Designing a nanobody against ribonuclease PH

An alanine ends the chain of ribonuclease PH, just past the last helix, and it belongs to the site that this nanobody is modelled to bind. All structures and binding effects described here come from computation, and none has been measured.

Target sequence: MRPSRRAPDELRPVTLERGVVKYAEGSCLVKFGDTHVLVTATLEDRLPPWLKGQGRGWVTAEYGMLPRATSERTRREASAGKQSGRTVEIQRLIGRSLRTIINLEALGERQITVDCDVLQADGGTRTASITGAWVALADCVNWMKARNMVKANVLRDNVAAISCGIYNGTPVLDLDYAEDSEAQTDANFVMTGDGRIIEVQGTAEREPFTQDELLALMALAQKGIARLVDLQKLAVA

Starting nanobody: QLQLVESGGGLVQAGGSMRLSCAASRNISDDVMGWHRQAPGKQRELVAKILKDVTYYADSVKGRFTISRDNTKNTVYLQMNSLKVEDTAVYYCAAIDVLEGRVYWGQGTQVTVSS

Folding the sequences together gives this model.
Amino acid sequence: MRPSRRAPDELRPVTLERGVVKYAEGSCLVKFGDTHVLVTATLEDRLPPWLKGQGRGWVTAEYGMLPRATSERTRREASAGKQSGRTVEIQRLIGRSLRTIINLEALGERQITVDCDVLQADGGTRTASITGAWVALADCVNWMKARNMVKANVLRDNVAAISCGIYNGTPVLDLDYAEDSEAQTDANFVMTGDGRIIEVQGTAEREPFTQDELLALMALAQKGIARLVDLQKLAVA
Amino acid sequence: QLQLVESGGGLVQAGGSMRLSCAASRNISDDVMGWHRQAPGKQRELVAKILKDVTYYADSVKGRFTISRDNTKNTVYLQMNSLKVEDTAVYYCAAIDVLEGRVYWGQGTQVTVSS
Repeated sequence: MRPSRRAPDELRPVTLERGVVKYAEGSCLVKFGDTHVLVTATLEDRLPPWLKGQGRGWVTAEYGMLPRATSERTRREASAGKQSGRTVEIQRLIGRSLRTIINLEALGERQITVDCDVLQADGGTRTASITGAWVALADCVNWMKARNMVKANVLRDNVAAISCGIYNGTPVLDLDYAEDSEAQTDANFVMTGDGRIIEVQGTAEREPFTQDELLALMALAQKGIARLVDLQKLAVA
Repeated sequence: QLQLVESGGGLVQAGGSMRLSCAASRNISDDVMGWHRQAPGKQRELVAKILKDVTYYADSVKGRFTISRDNTKNTVYLQMNSLKVEDTAVYYCAAIDVLEGRVYWGQGTQVTVSS
């Protein structure tokens, strides 16, 4: 029995609320249970010089945690003067995940910056960030469409992400922090709306996991991501 | 191509109930379907939307209205209970293509709530 008392294939309660800030062209407050991430998508109609003249745009991502997103306060990375390797890894993952489903030529010579700010961390901050980032991005693209800045089909598909793990020998979906800290194996999956895989990350804590266990985790992730994609579609419709 | 045809509107007294139907010309099981309404002199507003078993309701109708679907009939329903005069509007069925950003509208059906 998992600490959260959820069934093995059960997501935490998920909410995706868009339009939550005044200035950014797109936004989403994403909640995976007690994990809360504020995501903004900011449109700029200019590119860095080395990208100009190619008839296509760009999408980047930045990621950070508020000092009190955790049970103990942590110092801001800006005050410390250095991003951690984990922060850099996560923001690069978000950026490349989003780029797989965007038609950069349809975006035109524009840049969208996605900022993910973790307000409250309870496991799965990177997966919540990716899932909310697609909503913020879609919200931003709709803002552009309403102003005739782009034609249809800037987004090729949805993208969402979820964690899975092996907890007391059972593959389970969507680990919270308590479960992640005790899981024998944890994994993260990033997939498109049509079920293609963008990223698989898997780590055993002590005993290596088997190929069959990986396939079981992947099947759970596919089910969970399909549900997240449905929720994303409903949020932006 | 998608055609949506609303039915079930009419005149009802305050406190009454009414069920709207929206028949779709093709399978809608994977589409986001919704109901919007437009009162005289106001802008069209979202009432409810549904995708598979997930629903959303505007605050003004929560607890009073229920959206549902029957995929074997390609039909979406809006059950409206405890109707108020301010619910008077033309009600429109919508299908939303999220990636394309296109909305398909029905012709609308009038709901009039009298006191």

Each trial makes one edit to the parent, meaning the best design so far.

1. Could you say whether I96L, in the binder's CDR3 loop, favours binding? No, it is predicted to be strongly unfavourable. Leucine touches the target's Ala237 just as isoleucine does, but the binder's Val98 loses that alanine while other contacts form. These shifts do not readily explain so large a loss.

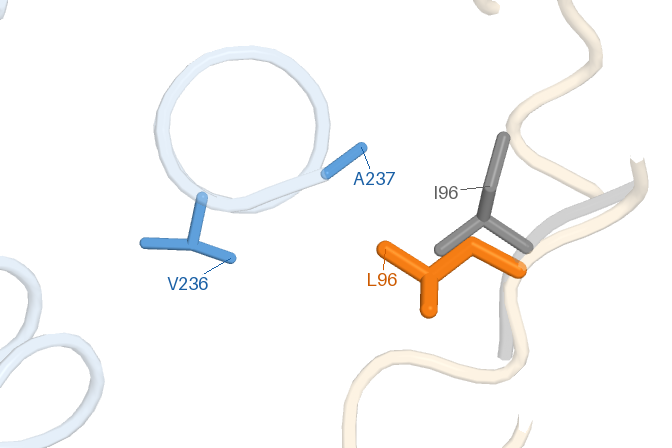
I96L beside target Val236 and Ala237, with the old side chain gray, the new one orange and target residues blue. Here and below, any dashes link polar atoms that lie close in one sampled model; a bond that most other predictions lack is treated as absent in the text.

2. Is it true that K49D, in CDR2, would impair recognition? True, predicted recognition suffers badly. The binder's Lys49 hydrogen-bonds to the backbone of target Leu234 and Ala237, whereas the aspartate variant cannot be placed reliably. A short, acidic side chain probably cannot replace a long hydrogen-bond donor at this helix end.

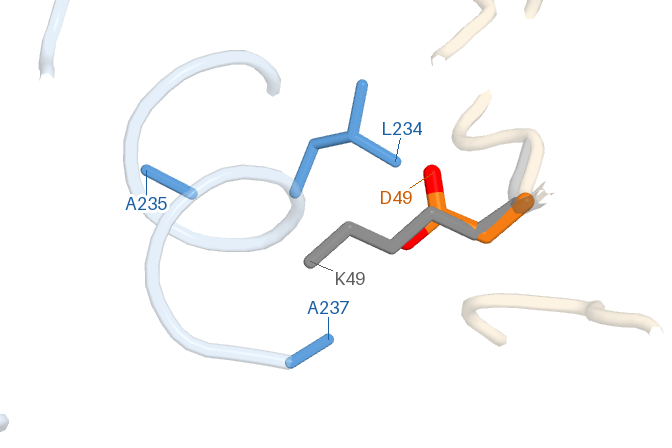
K49D, laid onto the parent's pose, with target Leu234, Ala235 and Ala237.

3. Does V54Q, in CDR2, make a stronger or a weaker binder? Neither, as it is predicted to bind equivalently. Glutamine lies against target Leu231 and Leu234 as valine does, so its carbon stem may supply similar nonpolar contact. The parent keeps valine.

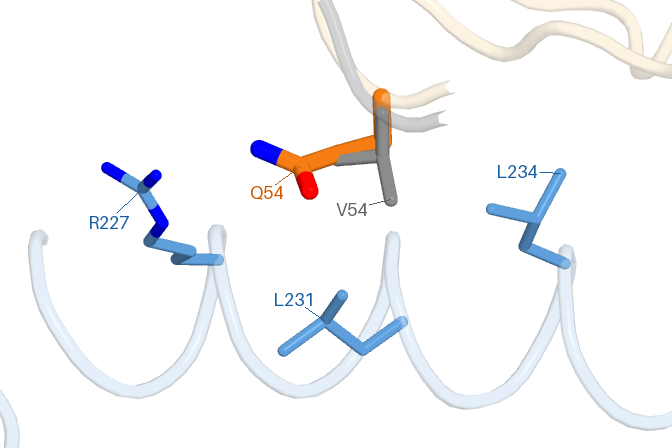
V54Q with target Arg227, Leu231 and Leu234.

4. Is V98D, in CDR3, going to make binding worse? Yes, far worse in the prediction. Valine nestles among target Lys233, Val236 and Ala237, while aspartate only grazes Lys233, and the binder's Val32 and Leu99 also lose contacts. This spot seems to need nonpolar surface, despite the nearby lysine.

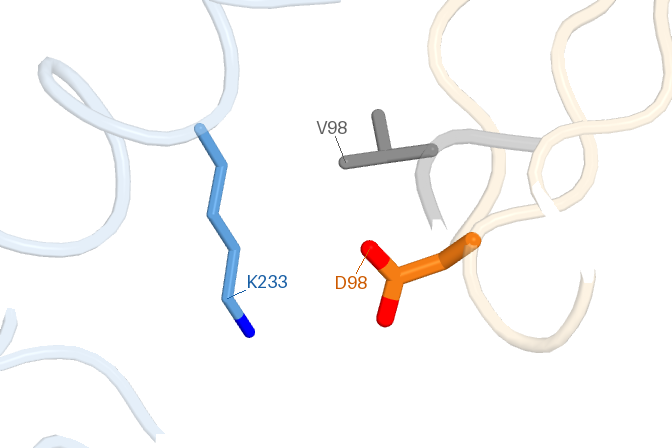
V98D near target Lys233, with the parent laid onto the new pose.

5. Would swapping the parent for its CDR3 variant L99N improve our hit? No, it is a predicted setback. Leucine rests against target Asp157, and its backbone hydrogen-bonds to target Lys145. Asparagine makes no lasting contact, and the binder's Val98 loses target Val236 and Ala237, suggesting that leucine helps seat the loop.

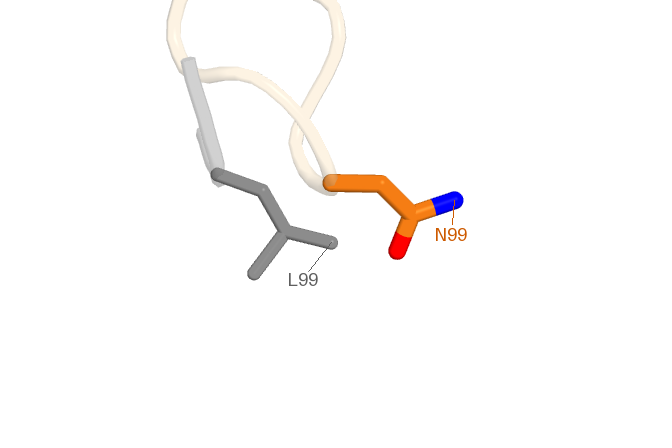
L99N, with the parent laid onto the new pose and no target residue near enough to draw.

6. Is the CDR2 variant K52R a poorer binder than the parent? No, it is predicted to be better, and the edit is carried forward. Both side chains touch target Asp230 and form a salt bridge with it, and arginine also approaches the like-charged target Lys233. The contacts leave the gain unexplained.

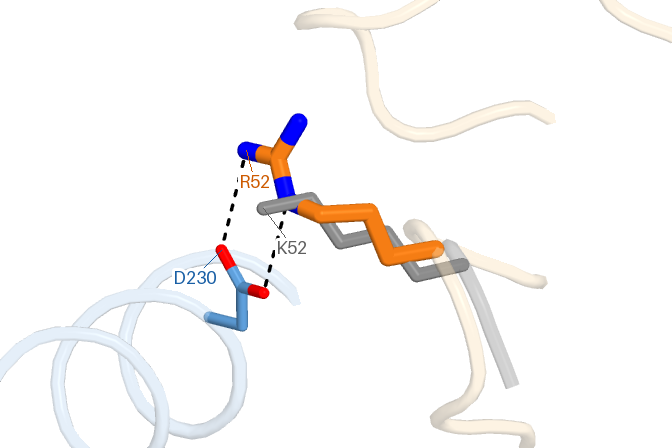
K52R beside target Asp230.

7. Would you call V54L a favourable change? Yes, it is modelled as favourable and joins the parent. Valine here touches target Asp230, Leu231 and Leu234, while leucine trades Leu234 for Arg227. Its extra reach may fit this stretch of the helix better.

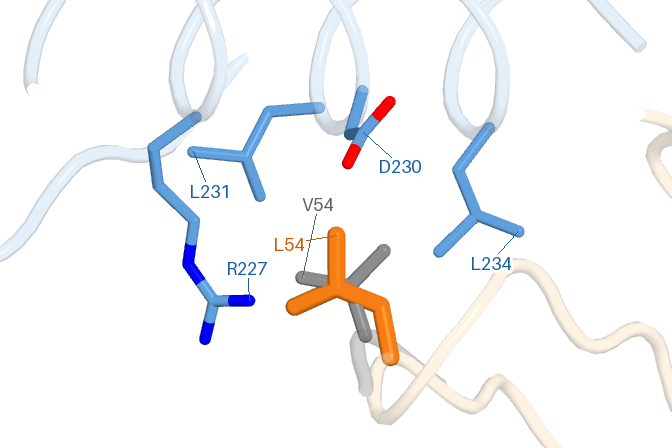
V54L with target Arg227, Asp230, Leu231 and Leu234.

8. I96Y would impair recognition: true or false? False, predicted recognition improves, and tyrosine is kept. Both residues touch target Ala237, so the differences lie elsewhere. The binder's Glu100 gains a salt bridge to target Lys145 and contact with Ala152, while the binder's Lys49 shifts its packing from Leu234 to Ala237. These changes may outweigh the binder's Leu99 losing its links to target Lys145 and Arg156.

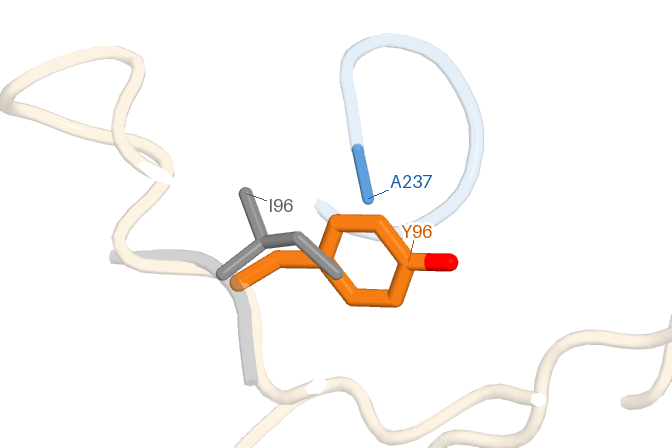
I96Y beside target Ala237.

9. Which describes R52D, a stronger binder than the parent or a weaker one? A weaker one, by prediction. Arginine's salt bridge to target Asp230 disappears, and two negative charges now sit close together, where they probably repel.

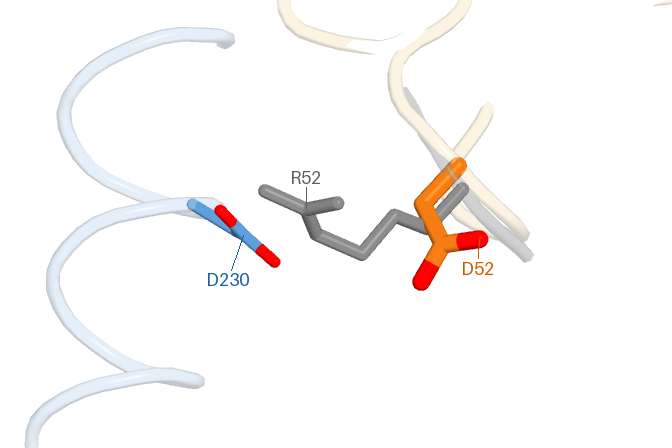
R52D beside target Asp230.

10. Will the K49E variant bind worse? Yes, it is expected to bind much worse. Glutamate only brushes target Leu234 and Ala237, losing lysine's hydrogen bonds to their backbone. The binder's Glu100 also loses its salt bridge, and new contacts elsewhere do not compensate. Backbone oxygens are exposed at a helix's C-terminal end, which may be why neither acid suits position 49.

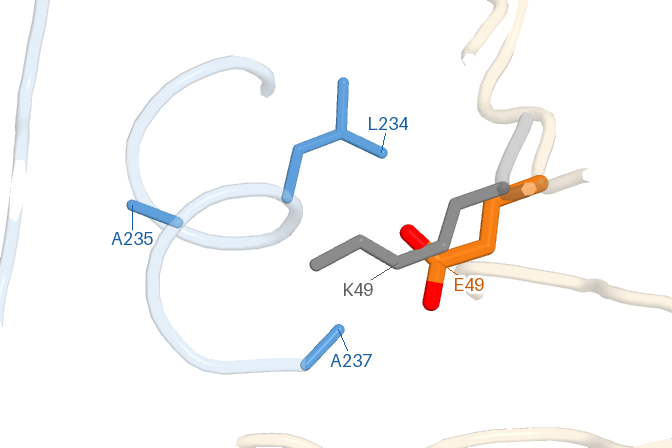
K49E with target Leu234, Ala235 and Ala237.

11. Would going back to lysine with R52K improve our hit? No, it is a lateral move in the prediction, and arginine stays. Lysine keeps the salt bridge to target Asp230 without the close approach to Lys233. Arginine's earlier advantage does not reappear in this parent, so it may depend on the surrounding sequence.

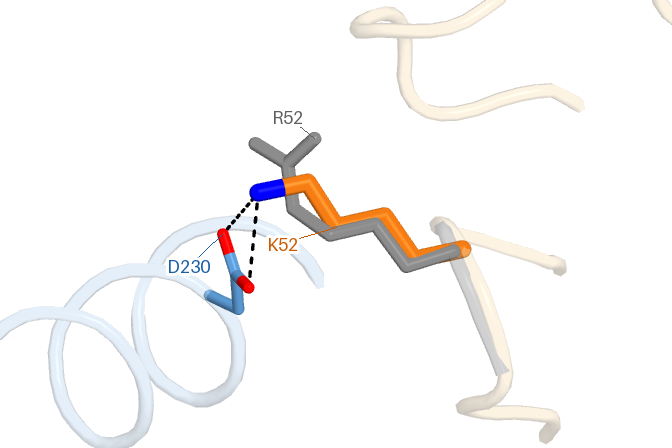
R52K beside target Asp230.

12. Does L51I, in CDR2, make a poorer binder? No, it is computed to be equivalent, and leucine remains. Isoleucine keeps leucine's contacts with target Asp230 and Lys233 and adds Leu234. An extra contact need not bring an advantage.

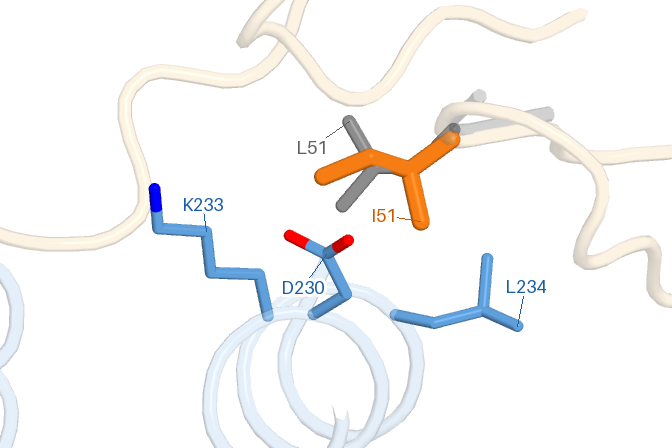
L51I with target Asp230, Lys233 and Leu234.

13. Can you tell whether R52H is favourable for binding? It is predicted to be neutral, so the parent stands. Histidine replaces the salt bridge to target Asp230 with a hydrogen bond, while the binder's Val32 loses touch with target Leu234. A hydrogen-bond partner for the aspartate seems to be enough here.

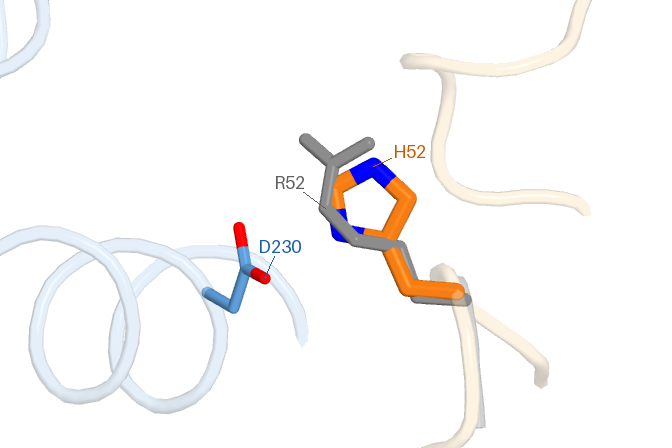
R52H beside target Asp230.

14. Suppose someone claims that L54W would impair recognition: is that true? It is, and the predicted loss is large. Leucine touches target Arg227, Asp230 and Leu231, whereas tryptophan lies against Leu231 and Leu234. The binder's Asp53 loses its salt bridge to Arg227, and its Lys49 loses packing against Ala237. The bulky ring may push the loop out of position.

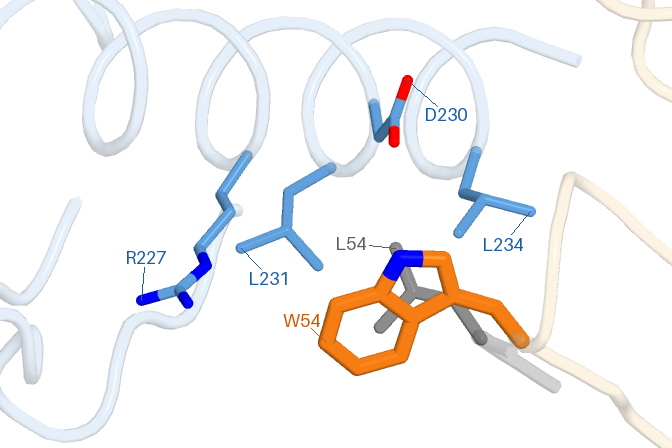
L54W with target Arg227, Asp230, Leu231 and Leu234.

15. Is the Y96F variant stronger or weaker than the parent? It is modelled as weaker. Phenylalanine keeps target Ala237 and adds Val236, but the binder's Glu100 loses the Lys145 salt bridge and Ala152 contact that arrived with tyrosine. The edit removes only a hydroxyl, which may help position CDR3, though it shows no hydrogen bond to the target.

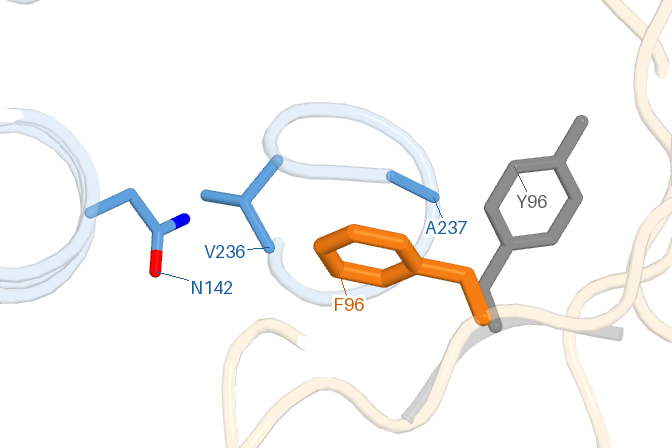
Y96F with target Asn142, Val236 and Ala237.

16. Is the L51H variant a poorer binder? No, predicted binding is about equal, and leucine is retained. Histidine preserves the contacts with target Asp230 and Lys233, adding a hydrogen bond to Asp230 and contact with Leu234. The cost of burying a polar ring, or the binder's Lys49 moving near target Arg18, might offset these gains.

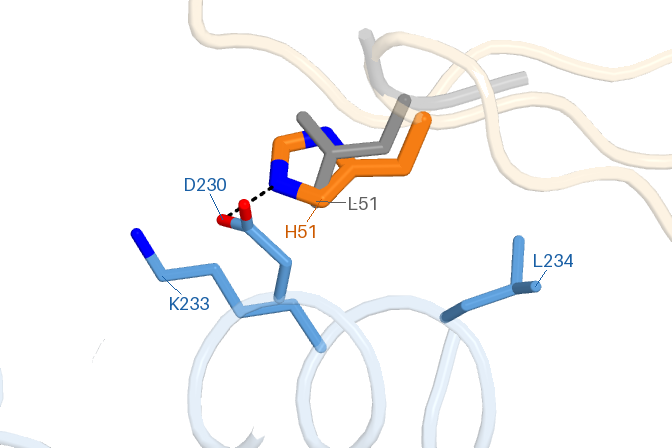
L51H with target Asp230, Lys233 and Leu234.

The best design is K52R/V54L/I96Y. It is predicted to bind far better than the starting nanobody, and its interface is modelled with confidence.

Final nanobody: QLQLVESGGGLVQAGGSMRLSCAASRNISDDVMGWHRQAPGKQRELVAKILRDLTYYADSVKGRFTISRDNTKNTVYLQMNSLKVEDTAVYYCAAYDVLEGRVYWGQGTQVTVSS

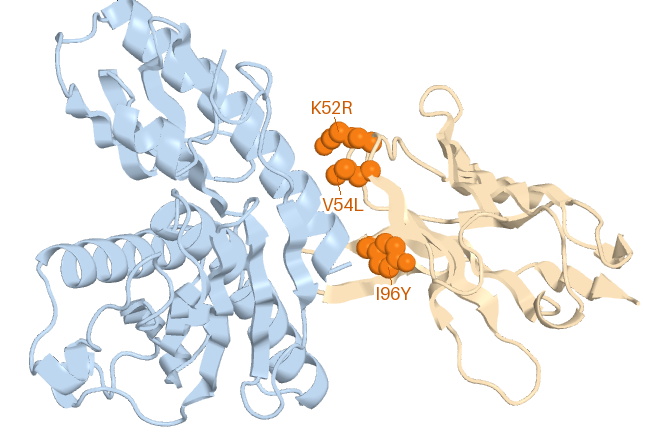
The final complex, with the target pale blue, the binder pale orange and the K52R/V54L/I96Y side chains as orange spheres.

The predictions favour a binder that grips the target's last helix and chain end. In CDR2, that means lysine at 49 to hydrogen-bond to the target backbone, and arginine, lysine or histidine at 52 to pair with target Asp230. Leucine does best of the residues tried at 54, next to the salt bridge from binder Asp53 to target Arg227. Position 51 accepts leucine, isoleucine or histidine.

In CDR3, they favour tyrosine at 96 against target Ala237, with nonpolar valine at 98 and leucine at 99, in an arrangement that lets binder Glu100 pair with target Lys145. They argue against acids at 49, 52 and 98, tryptophan at 54, asparagine at 99, and leucine or phenylalanine at 96.